# Mutating a nanobody against a DUF2251 domain-containing protein

The target, a DUF2251 domain-containing protein from Bacillota: MMTKNHESKKELNNFLIDAISPDERWLVIFEDDGETGYLYFCSYNSDNQKYKILDHLWIYNQIKPAIQECNFVNIVWSHDSTKVCLVVDGECWGILDIKIKRKLAAPRKENSIKTIERIKWDNGLTRSDGDELRTI

The starting binder, a 118-residue nanobody: QVQLQESGGGLVQAGGSLRLSCAASGTSGTIGPMGWYRQAPGKERELVAGILLTGRAKYADSVKSRFTISRDNAKNTVYLQMNSLKPEDTAVYYCAASVILGGRRAYWGQGTQVTVSS

Backbone model:
Amino acid sequence: MMTKNHESKKELNNFLIDAISPDERWLVIFEDDGETGYLYFCSYNSDNQKYKILDHLWIYNQIKPAIQECNFVNIVWSHDSTKVCLVVDGECWGILDIKIKRKLAAPRKENSIKTIERIKWDNGLTRSDGDELRTI
Amino acid sequence: QVQLQESGGGLVQAGGSLRLSCAASGTSGTIGPMGWYRQAPGKERELVAGILLTGRAKYADSVKSRFTISRDNAKNTVYLQMNSLKPEDTAVYYCAASVILGGRRAYWGQGTQVTVSS
């Protein structure tokens, strides 16, 4: 009997975290759909607590271990609200730089991600980093 | 406090349809990623369908083409349309969701019974 009835337990997983910028103008959402991880960049209206997705940053398509197995997944804003990153177990996996309107995802190698260097967070992105971030 | 409230369960004959709803209350936030889960007697809870914030849906193979998940963000409600029901679909159905600006936790409903008679 080599035929297997593998109705395996399908886990259409989701993972979501979010963070409002210190100046309350922006909201960033990280969403994993069970396979693919995205950062969404949103305008935020603190008066009515509504938001609008303006852009996104693709972080990965499949990783090992899965995001749910990671110990710490955080969205970290700079105190001046000009940039924000996704930090996974102490590694920077993506940066949105609102001041210069750039977005940068960490390099990938196979099913793993190589962190973005700390200097890009400390100094901010340059116009040669990543792609244009839509802010309107 | 954020609460998820399921409705729409019941008894139906095989081949029939039901529509489940899951409404979020206690928050001004929008339901983020959401899943419908089911648990039959003596079996483990399994994910049936999931829907992302953007509306992209995924389904378990056993329900694909028969079930449709959808969302209405204005009402903070997600739906599971269940067509062509089979006795094997009999279970307690639970919704689980993350809520935008609702903290770093998943929220679970109390469950609604679906019974499909042959």
């Amino acid at each position: 009997m080599m035929t297997k009835n593998h109705e395996s337990k399908k886990e259409l997983n989701n993972f979501l975290i979010d963070a409002i910028s210190p100046d309350e103008r922006w909201l960033v959402i990280f969403e994993d759909d069970g396979e693919t991880g995205y950062l969404y960049f949103c305008s935020y209206n603190s008066d009515n607590q509504k938001y609008k997705i303006l852009d996104h940053l693709w972080i990965y398509n499949q990783i090992k271990p899965a995001i749910q197995e990671c110990n710490f997944v955080n969205i970290v804003w700079s105190h001046d609200s000009t940039k924000v990153c996704l930090v996974v177990d102490g590694e920077c996996w993506g940066i949105l730089d609102i001041k210069i309107k750039r977005k940068l995802a960490a390099p990938r190698k196979e099913n793993s991600i190589k962190t973005i260097e700390r200097i890009k967070w400390d100094n901010g992105l340059t116009r040669s980093d990543g792609d244009e971030l839509r802010t309107i | 406090q954020v609460q998820l409230q399921e409705s729409g369960g019941g008894l139906v004959q095989a081949g029939g349809s039901l529509r489940l709803s899951c409404a979020a209350s206690g928050t001004s936030g929008t339901i983020g990623p959401m899943g419908w889960y089911r648990q039959a007697p003596g079996k483990e809870r399994e994910l049936v369908a999931g829907i992302l914030l953007t509306g992209r849906a995924k389904y378990a193979d056993s329900v694909k083409s028969r079930f449709t998940i959808s969302r209405d963000n204005a009402k903070n409600t997600v739906y599971l349309q269940m067509n062509s029901l089979k006795p094997e679909d009999t279970a307690v159905y639970y919704c689980a969701a993350s809520v935008i600006l609702g903290g770093r936790r998943a929220y679970w409903g109390q469950g609604t019974q679906v019974t499909v008679s042959s």

The site is a set of strands and nearby loops. Target L16, I20, I29, Y40 and Y51 offer hydrophobic surface, while D18, E31 and D33 are acidic. The binder approaches with all three CDRs and a little framework. Numbering is sequential along each chain, not an antibody scheme.

All structures and binding effects here are computed, not measured. Each design is compared with the baseline, meaning the best design up to that point.

## T54→S

Binder T54, in CDR2, rests against target Y40. The T54→S form is predicted to grip the target less tightly. Serine only grazes Y40, so threonine's methyl group probably supplies useful contact in this pose.

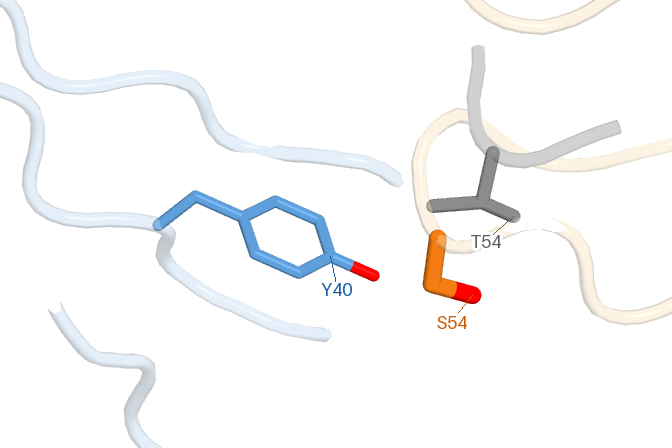
T54→S beside target Y40, with the old side chain gray, the new one orange and target residues blue. Throughout, dashed lines are the polar contacts of just the one model drawn; the text goes by what most predictions agree on, which may be fewer bonds.

## G32→S, L52→G and L101→Y

Binder G32 (CDR1) has no lasting contact, and L52 (CDR2) lies against target E31 and D33. L101 (CDR3) touches target I20 and Y44 and hydrogen-bonds to D18 through its backbone.

This variant shows far poorer predicted binding. It cannot be placed reliably on the target, so there are no new contacts to read and no single mutation to blame.

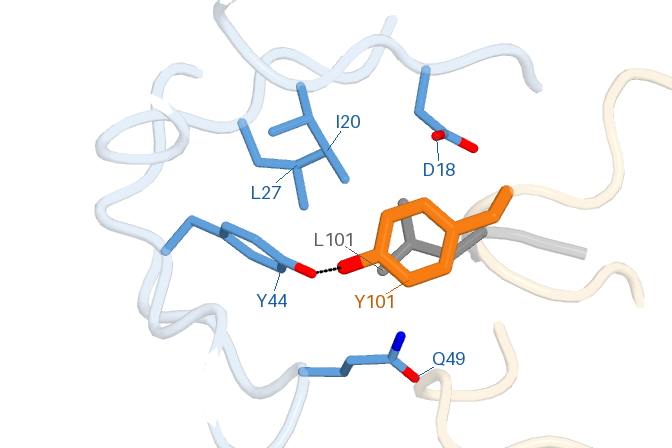
L101→Y with target D18, I20, L27, Y44 and Q49.

## P33→Y and R56→F

Binder P33 (CDR1) sits against target N14, L16 and E31, while R56 (CDR2) forms a salt bridge with target D33. The computed verdict is reduced binding, with an uncertain pose. Crowding by tyrosine or the loss of arginine's charge could be responsible.

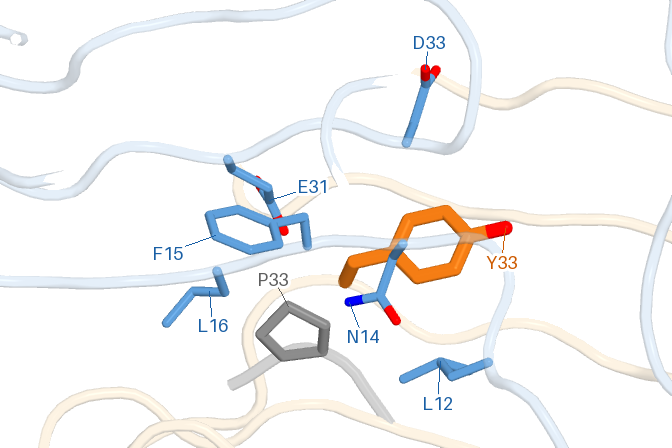
P33→Y among target L12, N14, F15, L16, E31 and D33.

## L52→F

Binder L52 contacts target E31 and D33. Compared with the baseline, the binder carrying L52→F shows a predicted gain in affinity.

Phenylalanine keeps both contacts and reaches target L12. The pose shifts, and binder K58 loses its salt bridge to D33, but the ring's broader surface apparently outweighs that. L52→F joins the baseline.

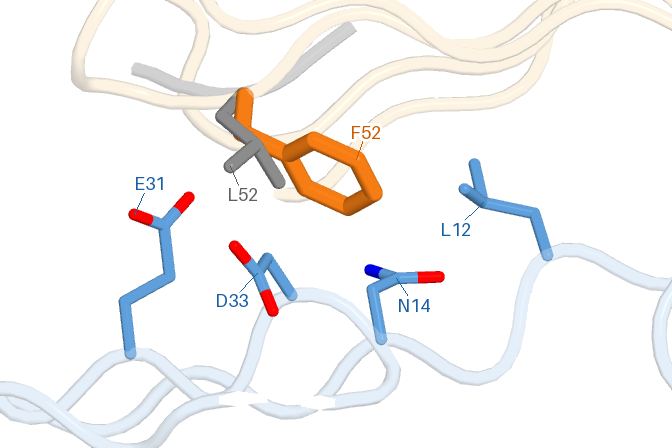
L52→F with target L12, N14, E31 and D33.

## K58→N

Binder K58, in CDR2, now has no persistent partner. Predicted affinity for the K58→N variant goes down.

Asparagine finds no partner either, but the binder moves, and its L47 and F52 both leave target L12. Local contacts don't explain this, though lysine's charge may help near an acidic surface. The baseline keeps K58.

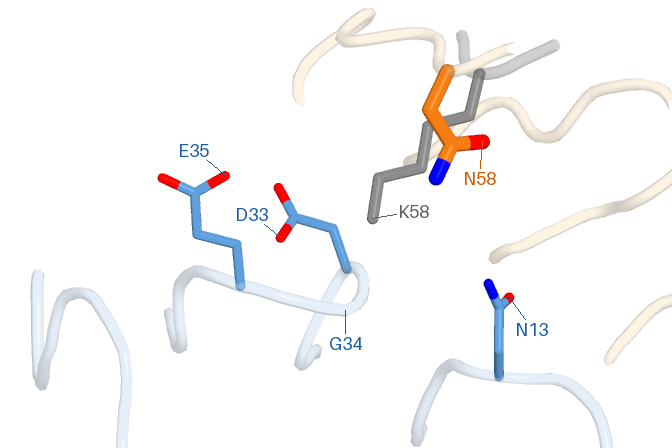
K58→N near target N13, D33, G34 and E35.

## G32→D, G35→P and S98→E

In the binder's CDR1, G32 makes no regular contact and G35 just brushes target L12. S98, in CDR3, touches target L16.

This form is predicted to grip far less tightly, and no dependable pose emerges. Added acids may be repelled by the target's own, and proline may distort the backbone, but the effects cannot be separated.

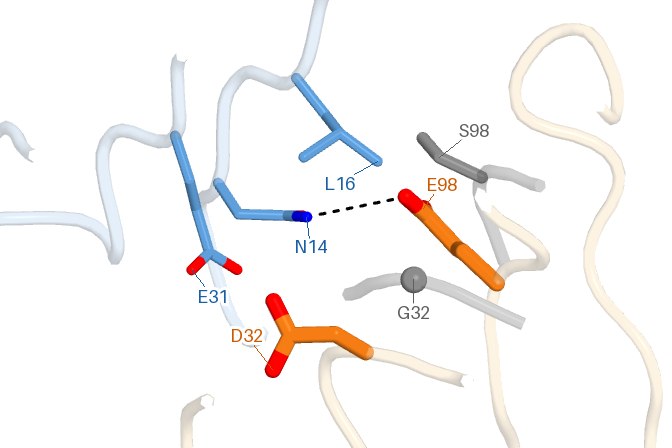
S98→E and G32→D with target N14, L16 and E31.

## L101→N

Binder L101 lies against target I20, L27 and Y44, with its backbone bonded to D18. The L101→N variant shows much poorer predicted binding.

Asparagine holds no stable contact. The binder repositions, gaining hydrogen bonds from CDR1 to target D18 and Y51, while its P33 leaves L16 and E31. Leucine likely anchors CDR3 on a hydrophobic patch that a small amide suits poorly.

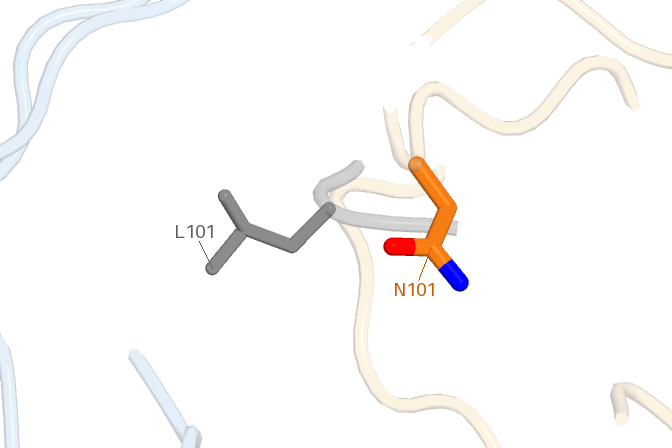
L101→N with the old binder laid onto the new pose, where no target residue is close enough to draw.

## F52→L, L53→K and R56→P

All three are in CDR2. Binder F52 touches target L12, E31 and D33. L53 contacts I29, E31 and Y40, with a backbone hydrogen bond to E31, and R56 forms salt bridges with D33 and E35.

The computed verdict is sharply reduced binding, without a trustworthy pose. F52→L undoes an earlier gain, while burying lysine and removing the salt bridges plausibly add to the cost.

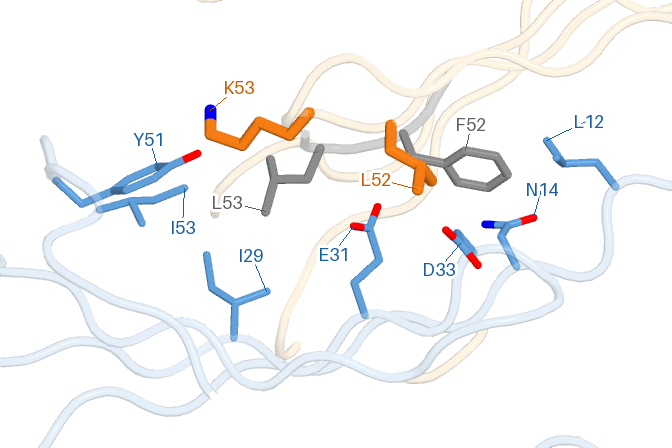
F52→L and L53→K, laid onto the earlier design's pose, with target L12, N14, I29, E31, D33, Y51 and I53.

## T54→S, S98→L and R104→W

Binder T54 touches target Y40, and S98 touches L16. R104, in CDR3, contacts target I17 and hydrogen-bonds to N74 and the V73 backbone. Against the baseline, this binder shows a large predicted gain in affinity.

In a shifted pose, L98 meets target L12 and N13, and W104 covers L16. S54 hydrogen-bonds to D33, makes backbone bonds to E31 and Y40, and touches Y38. Binder T30 moves from Y51 to I29 and I53.

T54→S was unfavorable alone in the starting design, so its value may depend on the new pose, or the larger CDR3 side chains may carry it. All three enter the baseline.

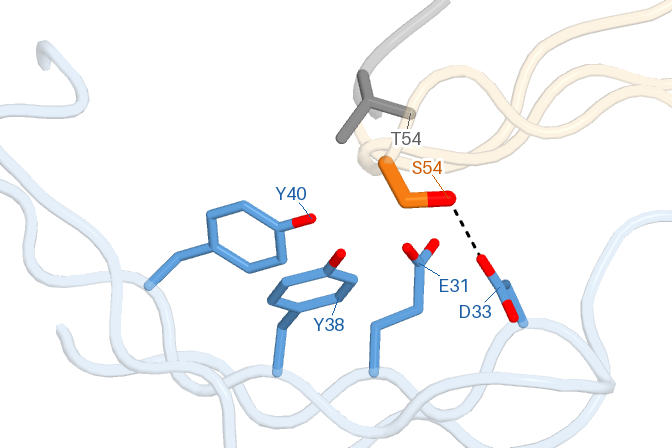
T54→S with target E31, D33, Y38 and Y40.

## I100→V

Binder I100, in CDR3, spans target L16, D18 and I29. Predicted affinity for the I100→V variant drops.

Valine retains only D18, and binder T30 and L47 lose contacts too. Being one carbon shorter seems enough to put the hydrophobic partners out of reach, so I100 stays.

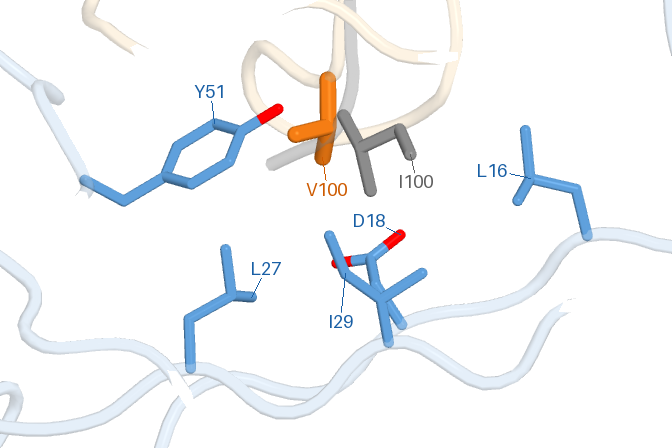
I100→V with target L16, D18, L27, I29 and Y51.

## T30→P and L53→I

Binder T30, in CDR1, touches target I29 and I53. L53 sits against I29, E31 and Y40. This form is predicted to grip about as tightly as the baseline.

Isoleucine reproduces leucine's contacts, including the backbone bond to E31, while proline switches to target L27 and Y51. Gains and losses elsewhere may cancel. Neither mutation is kept.

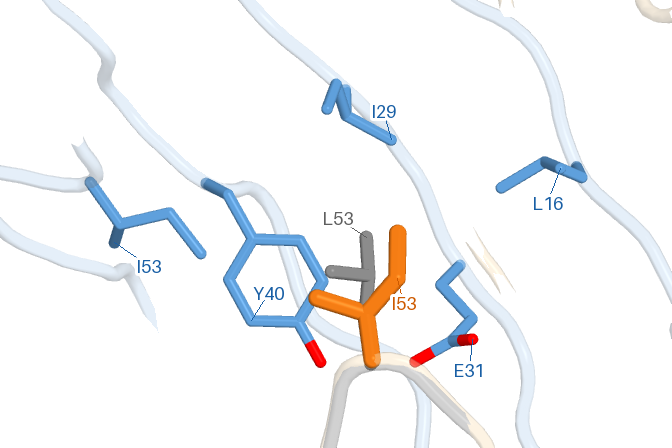
L53→I with target L16, I29, E31, Y40 and I53.

## F52→Q and I100→N

Binder F52 now covers target N13, N14, E31 and D33, and I100 bridges L16, D18 and I29. The variant shows far poorer modelled binding.

Q52 keeps only E31 and D33, and N100 is left with a hydrogen bond to D18. The pose changes, breaking binder S54's backbone bond to E31. A polar contact probably cannot repay so much lost hydrophobic surface.

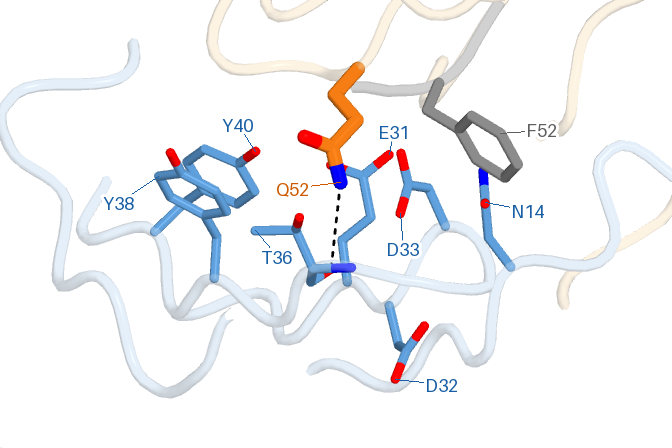
F52→Q with target N14, E31, D32, D33, T36, Y38 and Y40.

## F52→N and L53→F

Binder F52 lies across target N13, N14, E31 and D33, and L53 touches I29 and Y40 while bonding to E31. The predicted verdict is greatly reduced binding.

N52 hydrogen-bonds to D33 but leaves N13 and N14. F53 reaches further, to target Y51 and I53, yet lacks the backbone bond to E31 as the binder shifts. Moving the ring one position along evidently doesn't preserve the fit.

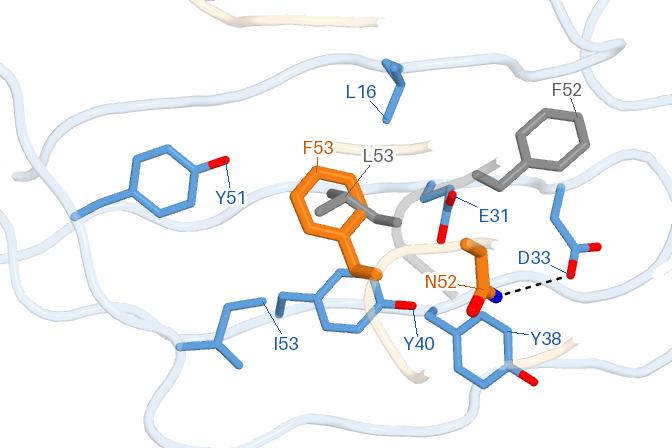
L53→F and F52→N with target L16, E31, D33, Y38, Y40, Y51 and I53.

## F52→I

Here only binder F52, with its contacts to target N13, N14, E31 and D33, changes. Relative to the baseline, the binder carrying F52→I shows a large predicted loss of affinity.

Isoleucine reaches just E31 and D33. The pose moves, CDR1 loses target L12, I29 and I53, and a regained salt bridge from binder R56 to D33 doesn't compensate. Hydrophobicity alone seems insufficient here: the flat ring likely helps set the pose.

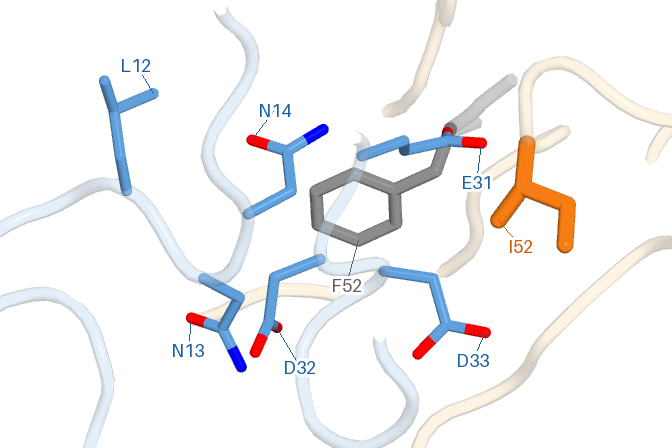
F52→I with target L12, N13, N14, E31, D32 and D33.

## F52→Y and K58→T

Binder F52 contacts target N13, N14, E31 and D33. K58 now lies along target L12 and hydrogen-bonds to the E11 backbone. Predicted affinity for this variant falls.

Y52 keeps E31 and D33 and bonds to the L12 backbone, but leaves N13 and N14. T58 only skims target K10. New hydrogen bonds from binder Y37 and Y59 don't make up the difference. Either the hydroxyl or the shortened side chain could be the cause, and the baseline stands.

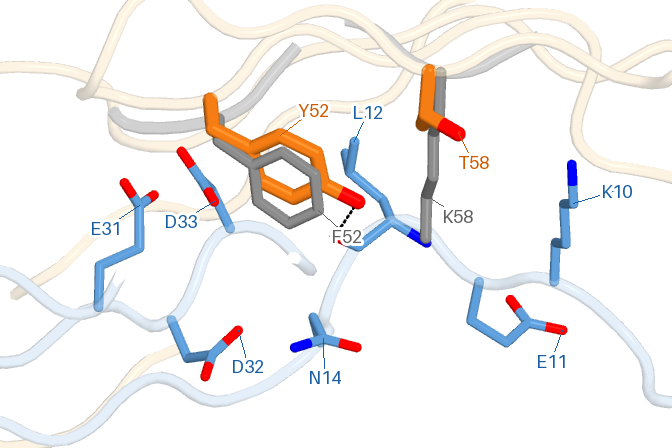
F52→Y and K58→T with target K10, E11, L12, N14, E31, D32 and D33.

## T30→I and A96→R

Binder T30 touches target I29 and I53, while A96, in CDR3, hardly reaches L12. The doubly mutated form is predicted to grip more tightly.

I30 keeps both partners and adds target C42, Y51 and K52, and R96 settles against L12. Binder S28 gains a backbone-to-backbone hydrogen bond with Y51. Isoleucine plausibly fills this mostly hydrophobic patch better, though the credit may be shared. Both mutations are kept.

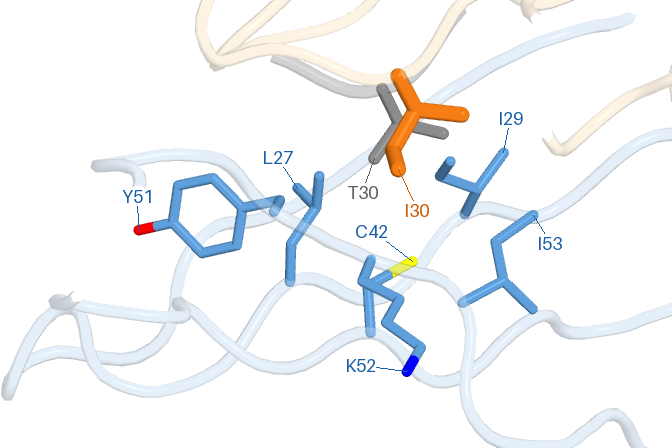
T30→I with target L27, I29, C42, Y51, K52 and I53.

## The resulting binder

That last design is the best overall, combining T30→I, L52→F, T54→S, A96→R, S98→L and R104→W: QVQLQESGGGLVQAGGSLRLSCAASGTSGIIGPMGWYRQAPGKERELVAGIFLSGRAKYADSVKSRFTISRDNAKNTVYLQMNSLKPEDTAVYYCRALVILGGWRAYWGQGTQVTVSS

Its predicted binding is far better than the starting binder's, and its interface is modelled with confidence.

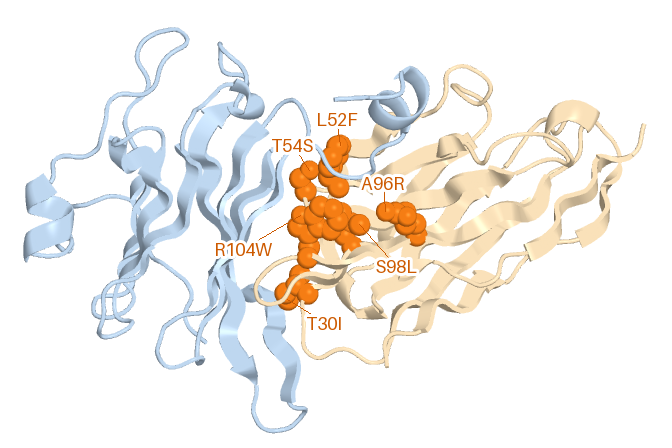
The final complex, with the target pale blue, the binder pale orange and side chains that differ from the start as orange spheres.

## What this target wants

The predictions favor hydrophobic coverage of the target's strands, edged with hydrogen bonds to its acidic residues. Single mutations give the clearest support for three binder positions: phenylalanine at 52 over target N13, N14, E31 and D33, isoleucine at 100 across L16 and I29, and leucine at 101 against I20.

Combined mutations suggest isoleucine at binder 30 near target I29 and Y51, leucine or isoleucine at 53, and large side chains at 96, 98 and 104 along target L12, N13 and L16. Serine at 54 bonds well around target D33, but is favored only in combination. Binder R56 and K58 are worth keeping beside the acidic loops.

The predictions disfavor losing the ring at 52, shortening 100 or putting a small polar residue at 101. Designs that add acids or replace R56 also fare poorly, although those changes never come alone. Extra hydrogen bonds do not appear to make up for lost hydrophobic contact on this surface.